Mutating a nanobody against an Ehrlichia DUF3168 protein

A phenylalanine on a loop is the most distinctive residue of this site on a DUF3168 domain-containing protein from Ehrlichia ruminantium. Beside it run strands that mix hydrophobic and charged side chains.

Target sequence, possibly one domain of the protein: MIDLVQNIYTSVLKSLKSHRELNKIVTNIFDITPNNVSLPYLNVHISNFKTLSTFDNNIFKAQILCNVYSNHINILYKISNLVSHILLNHQINLPTFEYKIIPEYSSTITEHKESIHALLIFTILARKIHVNTITN

Starting nanobody: QVQLVESGGGMVQPGGSLRLSCAASGFTVSEDIMSWVRRAPGKGPEWVSDIFGEGGATWYADSVKGRFTISRDNAKNTLYLQMNSLKPEDTALYYCARSYNEGGYTTHHWGQGTQVTVSS

A model of the two together, with the target as the first chain:
């Protein structure tokens, strides 16, 4: 479970940090936001881990939380849309797992006079890849 | 209190289609993991498909991918299995199943099954 959490986290960060259009807009992508960071930026967390049992498999369930910060609403929306596109179009790499990512929540929250905040929540459901049947 | 009642089985020729239904009561289909499981003559149970509450995420056994579709109707509290391009090896008793996960424990519920026979 913990190894899978780390793999999901690393894969999400890698995909976000390697995306050309997103990286033209954000100053940084963090796991722990340091003080005095230039806007716009985002951070990523993996939380609410649990295993769900079915008749055949254990399914790992977790949430991917993306916090986006900007001082311009249009930029906030553009970053949020790019993050959603990257995650929902299966652009992360989990080579020993098949997975599904479901959008759960999106909001805009004003935190300060100079910045606004969007919280994006996705559920990831992951299972270990079964031995494939030879086709023909 | 929990009940699962399957229907829609029957005889069909290879290449044909059937749609199985599972009427559920005593719980909400959309909140739990729902599954189809089949038992072929002389064999143990074989998992076919799951559907999850979260966004209706679905998984399929390799043997049925691209041919079978699991779905649900939340208003009718009913689970479905659309089976297309049926093959003789799909002949089995098909069960609707519920997996309930709480507090680190899993409870399973089964229906009575509905027979699907694919023969030329």
């Amino acid at each position: 479970m913990i190894d899978l959490v780390q793999n999901i986290y690393t894969s999400v960060l890698k995909s976000l940090k390697s995306h050309r259009e997103l990286n033209k807009i954000v100053t940084n992508i963090f796991d722990i936001t340091p003080n005095n960071v230039s806007l716009p930026y985002l951070n990523v967390h993996i939380s609410n881990f649990k295993t769900l049992s079915t008749f055949d498999n254990n399914i790992f369930k977790a949430q991917i939380l993306c916090n986006v910060y900007s001082n311009h609403i249009n930029i906030l929306y553009k970053i949020s849309n790019l993050v959603s596109h990257i995650l929902l179009n299966h652009q992360i790499n989990l080579p020993t797992f098949e997975y599904k990512i479901i959008p759960e929540y999106s909001s805009t929250i004003t935190e300060h006079k100079e910045s606004i905040h969007a919280l994006l929540i996705f559920t990831i459901l992951a299972r270990k890849i079964h031995v494939n049947t030879i086709t023909n | 209190q929990v009940q699962l009642v399957e229907s829609g089985g029957g005889m069909v020729q290879p290449g044909g289609s059937l749609r199985l239904s599972c009427a559920a009561s005593g719980f909400t289909v959309s909140e739990d993991i729902m599954s189809w499981v089949r038992r072929a003559p002389g064999k143990g149970p074989e998992w076919v498909s799951d559907i999850f509450g979260e966004g209706g995420a679905t998984w399929y056994a390799d043997s049925v991918k691209g041919r079978f579709t699991i779905s649900r109707d939340n208003a009718k509290n009913t689970l479905y299995l659309q089976m297309n391009s049926l093959k003789p090896e799909d002949t089995a008793l098909y069960y609707c199943a519920r997996s309930y996960n709480e507090g680190g424990y899993t409870t399973h519920h089964w229906g009575q099954g509905t027979q699907v026979t694919v023969s030329s």

Residues are numbered sequentially along each chain, not by an antibody scheme. At the start, target Phe55 sits among the binder's Ser35, Val37, Ala97, His108 and Trp110. The binder's CDR2 loop covers the strands around target Ile59, Lys61 and Leu125, while CDR3 meets target Ser53. Every structure and change in binding described here is computed, not measured. Each mutant is built on the current lead, the best design so far, and compared with it.

1. What does W59H do in CDR2?

Result: The mutant scores far below the starting design, which stays the lead. Binder Trp59 lies against target Glu98, Tyr99, Lys100, Leu125 and Arg127 and hydrogen-bonds to Glu98. With histidine, the complex cannot be modelled reliably. The smaller, more polar ring probably covers too little of this broad surface.

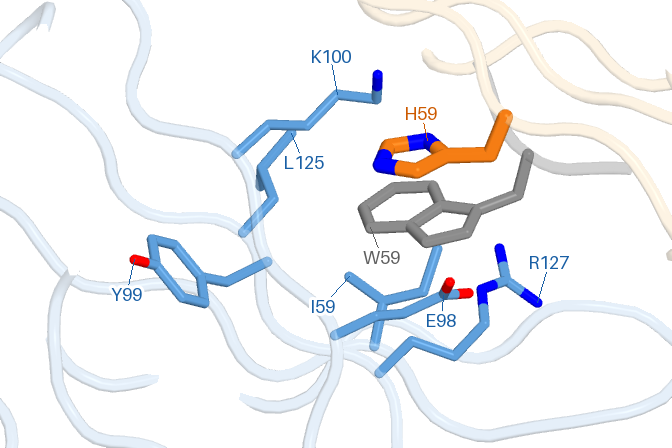
W59H, with the old side chain in gray, the new one in orange and target residues, including Glu98, Leu125 and Arg127, in blue. Dashes in these pictures mark polar contacts in a single prediction; only those that persist from model to model count as bonds in the text.

2. How does F52I, also in CDR2, fare?

Result: The modelled interaction gets stronger, and this mutant becomes the current lead. Isoleucine keeps the ring's contacts with target Ile59 and Leu125 but gives up target Leu52. Binder Ile33 and Trp59 now reach target Ile59, and Trp59 shifts its hydrogen bond to the backbone of target Glu98. The smaller side chain may let its neighbours settle differently.

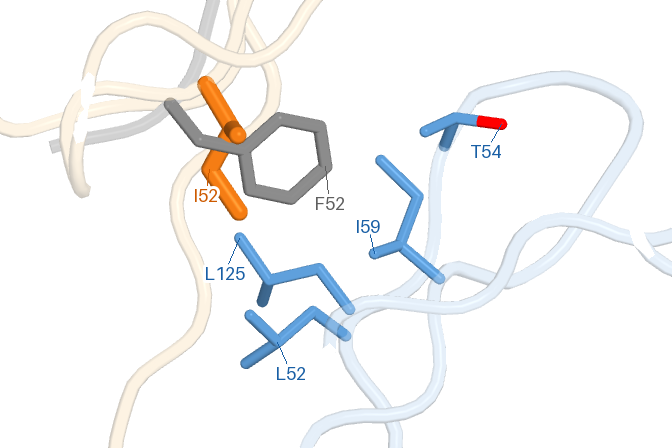
F52I beside target Leu52, Ile59 and Leu125.

3. What comes of A57V+A97R?

Result: The pair is predicted to bind worse and is dropped. In CDR2, valine adds target Ile102 and Leu125 to alanine's contact with target Lys100. In CDR3, arginine reaches target Phe55, while binder His108 loses that ring and Trp59 loses its backbone hydrogen bond. These losses may outweigh the added packing, though this mutant alone cannot separate the two mutations.

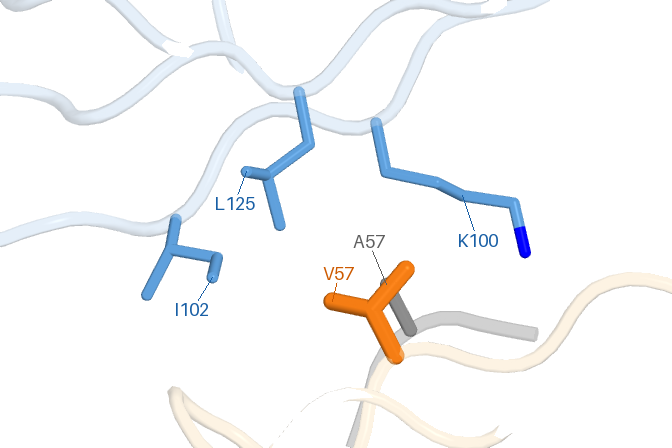
A57V with target Lys100, Ile102 and Leu125.

4. What happens with D50E+G55R in CDR2?

Result: This mutant scores below the current lead. Binder Glu50 keeps aspartate's salt bridge to target Arg127 and adds packing on target Thr54. Binder Arg55 rests on target Ile102, which glycine only grazes, and hydrogen-bonds to the backbone of target Pro103. The cost may lie nearby: binder Glu54 loses its salt bridge to target Lys61, and binder Ile52 leaves target Leu125.

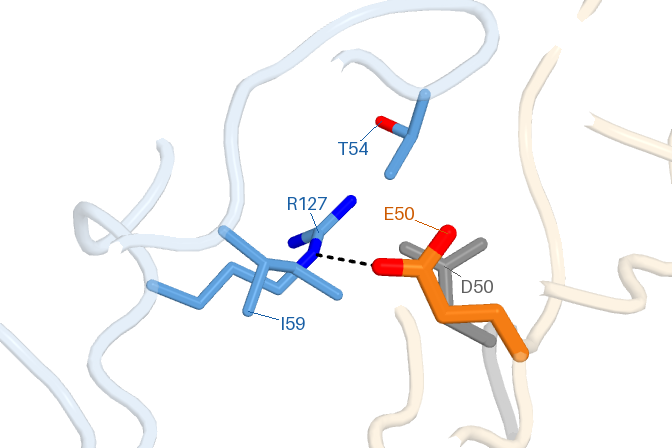
D50E near target Thr54, Ile59 and Arg127.

5. How does E31K+I52Y+A57V+N101D, spanning all three CDRs, compare?

Result: The modelled interaction gets much weaker, so the lead is unchanged. In the lead, binder Glu31 has no steady partner, Ile52 and Ala57 touch the strands, and Asn101 hydrogen-bonds to the backbone of target Ser53. Aspartate lacks asparagine's donor group, which could matter, but the mutant has no dependable structure to show which mutation is responsible.

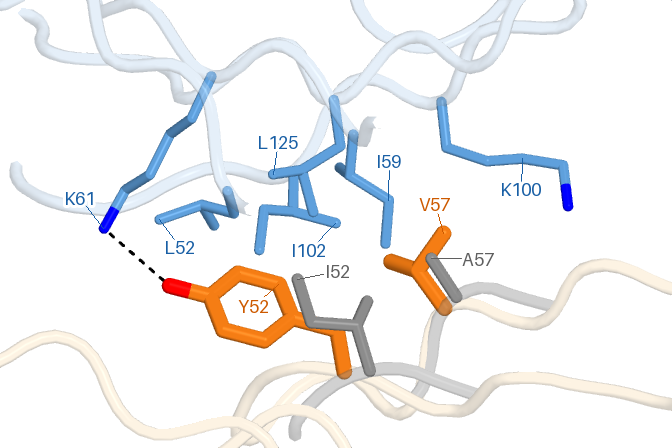
I52Y+A57V among target Leu52, Ile59, Lys61, Ile102 and Leu125.

6. What about two tyrosines, I33Y+I52Y?

Result: This mutant is predicted to bind far worse and is set aside. Binder Ile33, in CDR1, contacts target Leu52, Thr54 and Ile59, and binder Ile52 shares that Ile59 contact. Two large rings may crowd one patch, although the mutant's placement is too uncertain to confirm it.

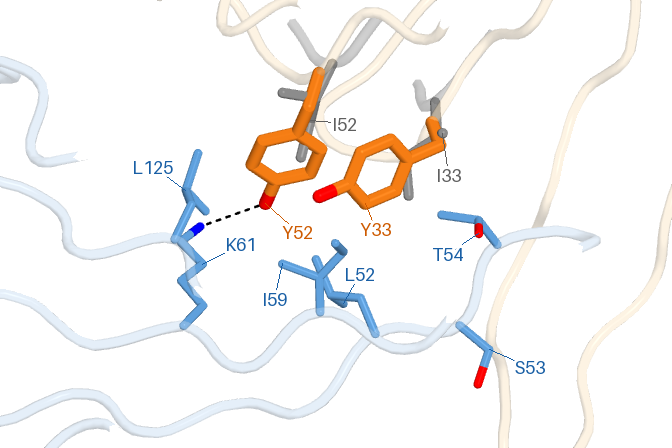
I33Y+I52Y with target Leu52, Thr54, Ile59 and Lys61.

7. Where does E54T+G55I+T58S+N101S land?

Result: It scores below the current lead, with no trustworthy binding arrangement. The binder loses the Glu54 charge that pairs with target Lys61, along with the Asn101 side chain that meets target Leu52 and Ser53. Binder Gly55 and Thr58 only brush the target beforehand. The lost polar contacts are a plausible cause, but no mutation is isolated.

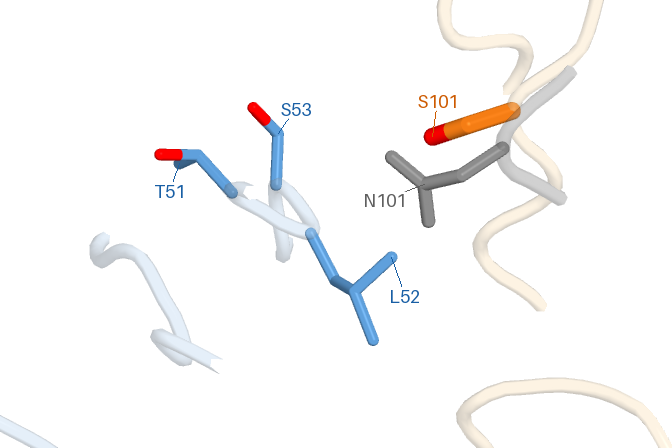
N101S next to target Thr51, Leu52 and Ser53.

8. What is the effect of E54Q+N101K+T106Q+H108I?

Result: Predicted binding is far worse, and the lead stands. Glutamine cannot form Glu54's salt bridge to target Lys61. The other mutations replace the CDR3 residues that line the target from Leu52 to Phe55. Changing that whole edge may spoil its fit, but the new contacts cannot be assigned with confidence.

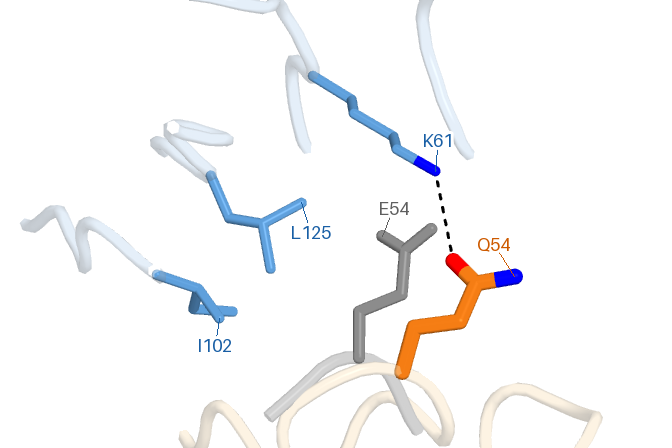
E54Q with target Lys61, Ile102 and Leu125.

9. What does E54D+A57V+Y105T+H108F change?

Result: The mutant scores about level with the current lead and is not adopted. Binder Asp54 keeps the salt bridge to target Lys61 but sits near the like charge of target Glu104. Binder Val57 gains target Ile102 and Leu125, Phe108 keeps target Thr54 but not Phe55, and position 105 still has no steady partner. The salt bridge from binder Asp50 to target Arg127 disappears. Gains and losses may cancel.

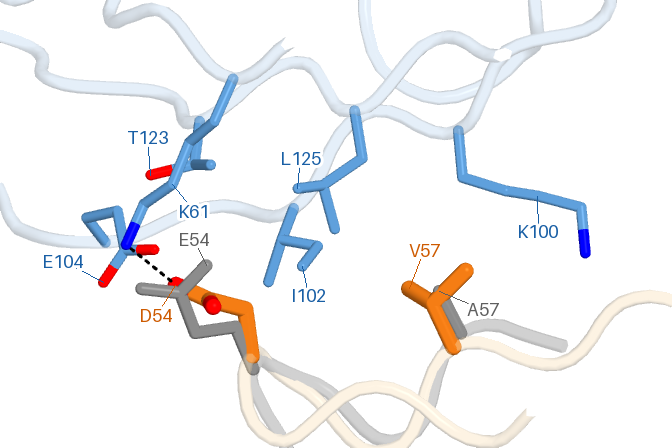
E54D+A57V near target Lys61, Ile102, Glu104 and Leu125.

10. How does I33V+G55P+A57L+W59F perform?

Result: The modelled interaction gets weaker, and none of these mutations is kept. Binder Val33 falls short of target Ile59, Pro55 only skims target Ile102, and Leu57 adds target Ile102 and Leu125. Binder Phe59 preserves broad packing but cannot make tryptophan's hydrogen bond, and the salt bridge to target Lys61 also goes. Extra hydrophobic contact apparently does not repay these losses.

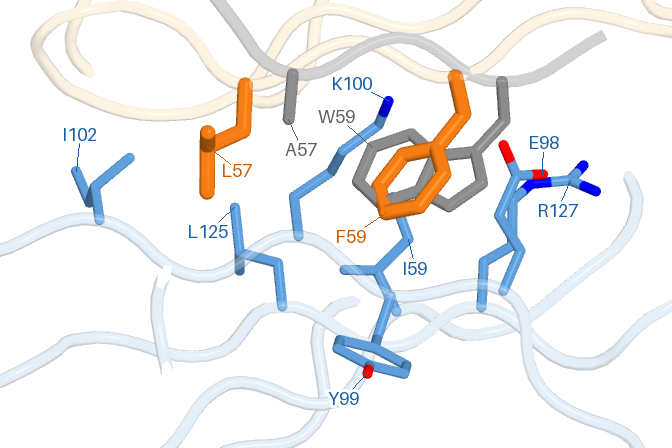
W59F+A57L against target Glu98, Lys100, Ile102, Leu125 and Arg127.

11. What does A97R do alone?

Result: It is predicted to bind worse, leaving the lead in place. Arginine touches target Phe55, where the lead's alanine has no steady contact, and binder Pro45 joins it. However, binder His108 loses Phe55, Ile33 loses target Ile59, and Trp59 loses its bond to the target Glu98 backbone. The same losses occur in mutant 3, suggesting that arginine causes them in this background.

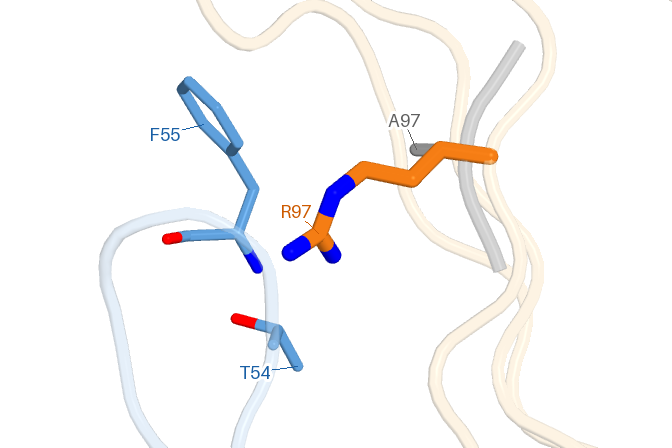
A97R beside target Thr54 and Phe55.

12. What follows from I52Y+G55P+A97R+Y100K?

Result: The mutant scores above the current lead and replaces it, carrying all four mutations forward. Binder Tyr52 keeps target Ile59 and Leu125, regains target Leu52 and hydrogen-bonds to target Lys61, which loses its salt bridge with binder Glu54. Binder Pro55 settles on target Ile102 and Arg97 on target Phe55. Binder position 100 has no steady contact before or after. I52Y, G55P and A97R have each appeared in lower-scoring mutants, so their surroundings seem to matter.

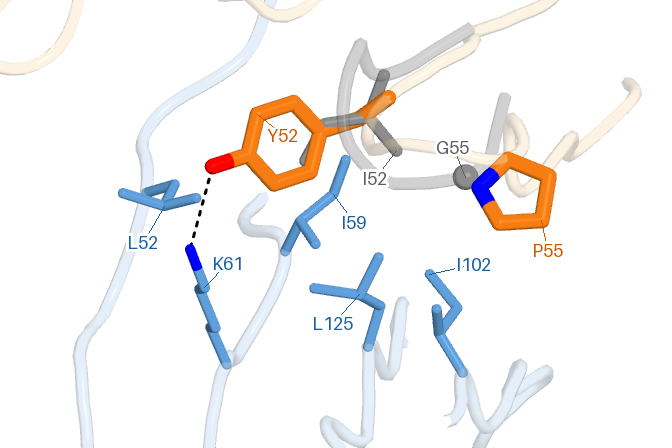
I52Y+G55P with target Leu52, Ile59, Lys61, Ile102 and Leu125.

13. How does the new lead respond to Y52F+E54D+A57V+K100R?

Result: The modelled interaction gets much weaker, and the mutant is discarded. Binder Phe52 retains tyrosine's packing but has no hydroxyl for target Lys61. Binder Val57 again adds target Ile102 and Leu125, while binder positions 54 and 100 have little or no contact either way. The missing hydroxyl is the likeliest cause.

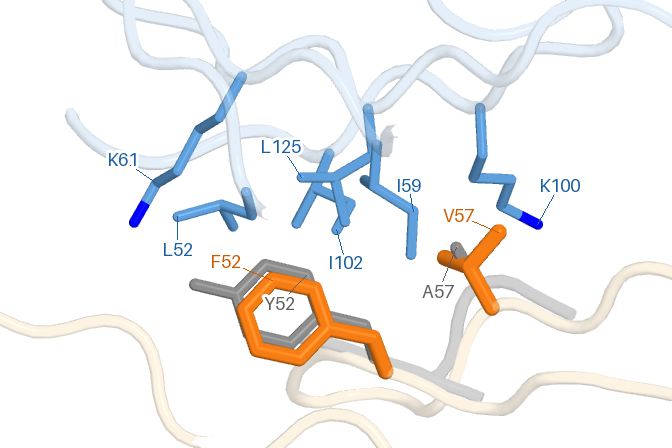
Y52F+A57V among target Leu52, Lys61, Ile102 and Leu125.

14. And what about Y52F by itself?

Result: It scores far below the current lead, so tyrosine stays. Removing just the hydroxyl costs the hydrogen bond to target Lys61 and the contact with target Ile59. Binder framework residues Val37, Pro45 and Trp47 also leave target Phe55, although His108 regains it and Arg97 pairs with target Asp56. The hydroxyl may help set how the whole binder sits.

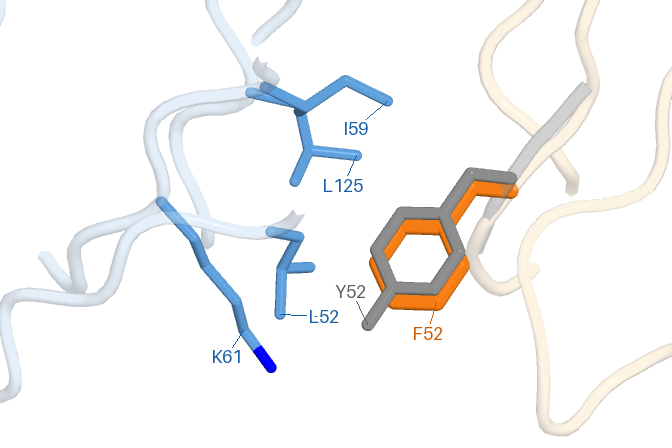
Y52F beside target Leu52, Ile59, Lys61 and Leu125.

15. What does A57V+T107E bring?

Result: The pair is predicted to bind better and becomes the current lead. Binder Val57 extends from target Lys100 onto Ile102 and Leu125, this time with no contacts lost elsewhere. Position 107, in CDR3, has no steady target contact as threonine or glutamate. Valine's hydrophobic packing is the visible explanation, but a contribution from T107E cannot be excluded.

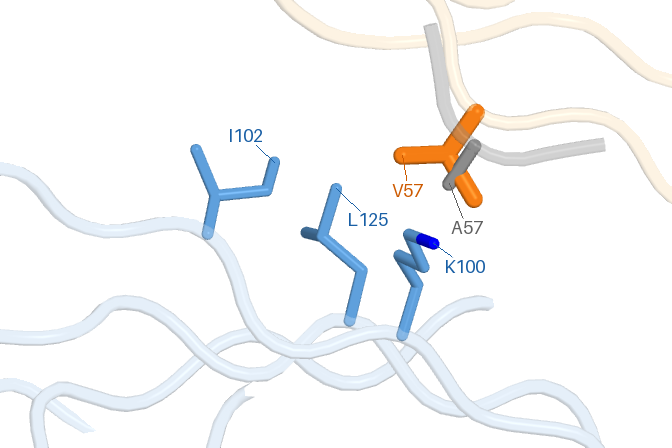
A57V facing target Lys100, Ile102 and Leu125.

16. What happens with two lysines, S35K+E54K?

Result: The mutant is predicted to bind far worse, has no reliable placement and is not kept. Binder Ser35, in CDR1, hydrogen-bonds to target Thr54, where a long, charged side chain may not fit. Binder Glu54 only grazes target Ile102, but lysine there could be repelled by target Lys61. Either mutation or both may be responsible.

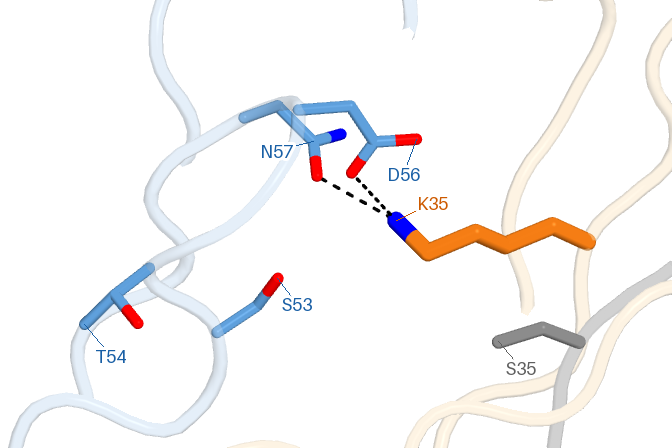
S35K near target Ser53, Thr54, Asp56 and Asn57.

Which design scores best overall?

Mutant 15 does. It differs from the start by F52Y+G55P+A57V+A97R+Y100K+T107E and is predicted to bind far better, with moderate confidence in its modelled interface.

Final sequence: QVQLVESGGGMVQPGGSLRLSCAASGFTVSEDIMSWVRRAPGKGPEWVSDIYGEPGVTWYADSVKGRFTISRDNAKNTLYLQMNSLKPEDTALYYCRRSKNEGGYTEHHWGQGTQVTVSS

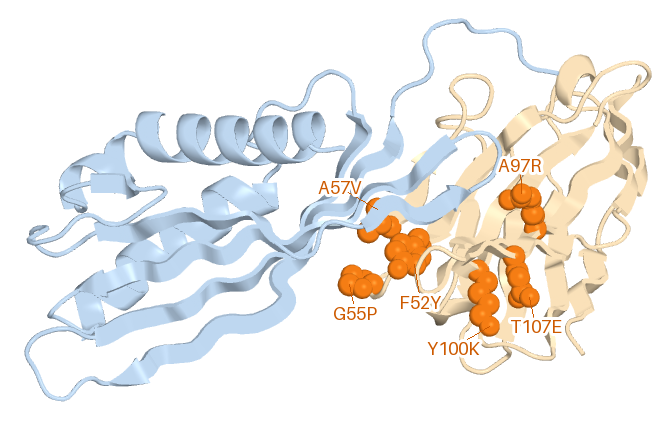
The whole final complex, with the target in pale blue, the binder in pale orange and side chains that differ from the start as orange spheres.

What does this target want from a binder?

The predictions favor enclosing target Phe55 with the hydrophobic framework residues Val37, Pro45, Trp47 and Trp110. Binder Arg97 joins them in the best design, although it scores below alanine when introduced alone.

Over the strands, they favor tyrosine at binder position 52, against target Leu52 and Leu125. Its hydroxyl matters greatly in the direct comparison with phenylalanine, but the bond to target Lys61 is not evident in the final model, so the reason remains uncertain. Binder position 59 suits tryptophan, which combines broad packing with a hydrogen bond to the target Glu98 backbone. Valine at 57 covers target Ile102 and Leu125, though it is never tested alone.

The best design also keeps compact polar residues: binder Ser35 and Asp50 at target Thr54, Asp50 paired with target Arg127, and Asn101 at the target Ser53 backbone. The predictions argue against histidine at 59 and phenylalanine at 52. Less directly, they disfavor tyrosines at both 33 and 52, lysines at both 35 and 54, and combinations that replace Asn101. Added contacts appear most useful when the existing ones survive.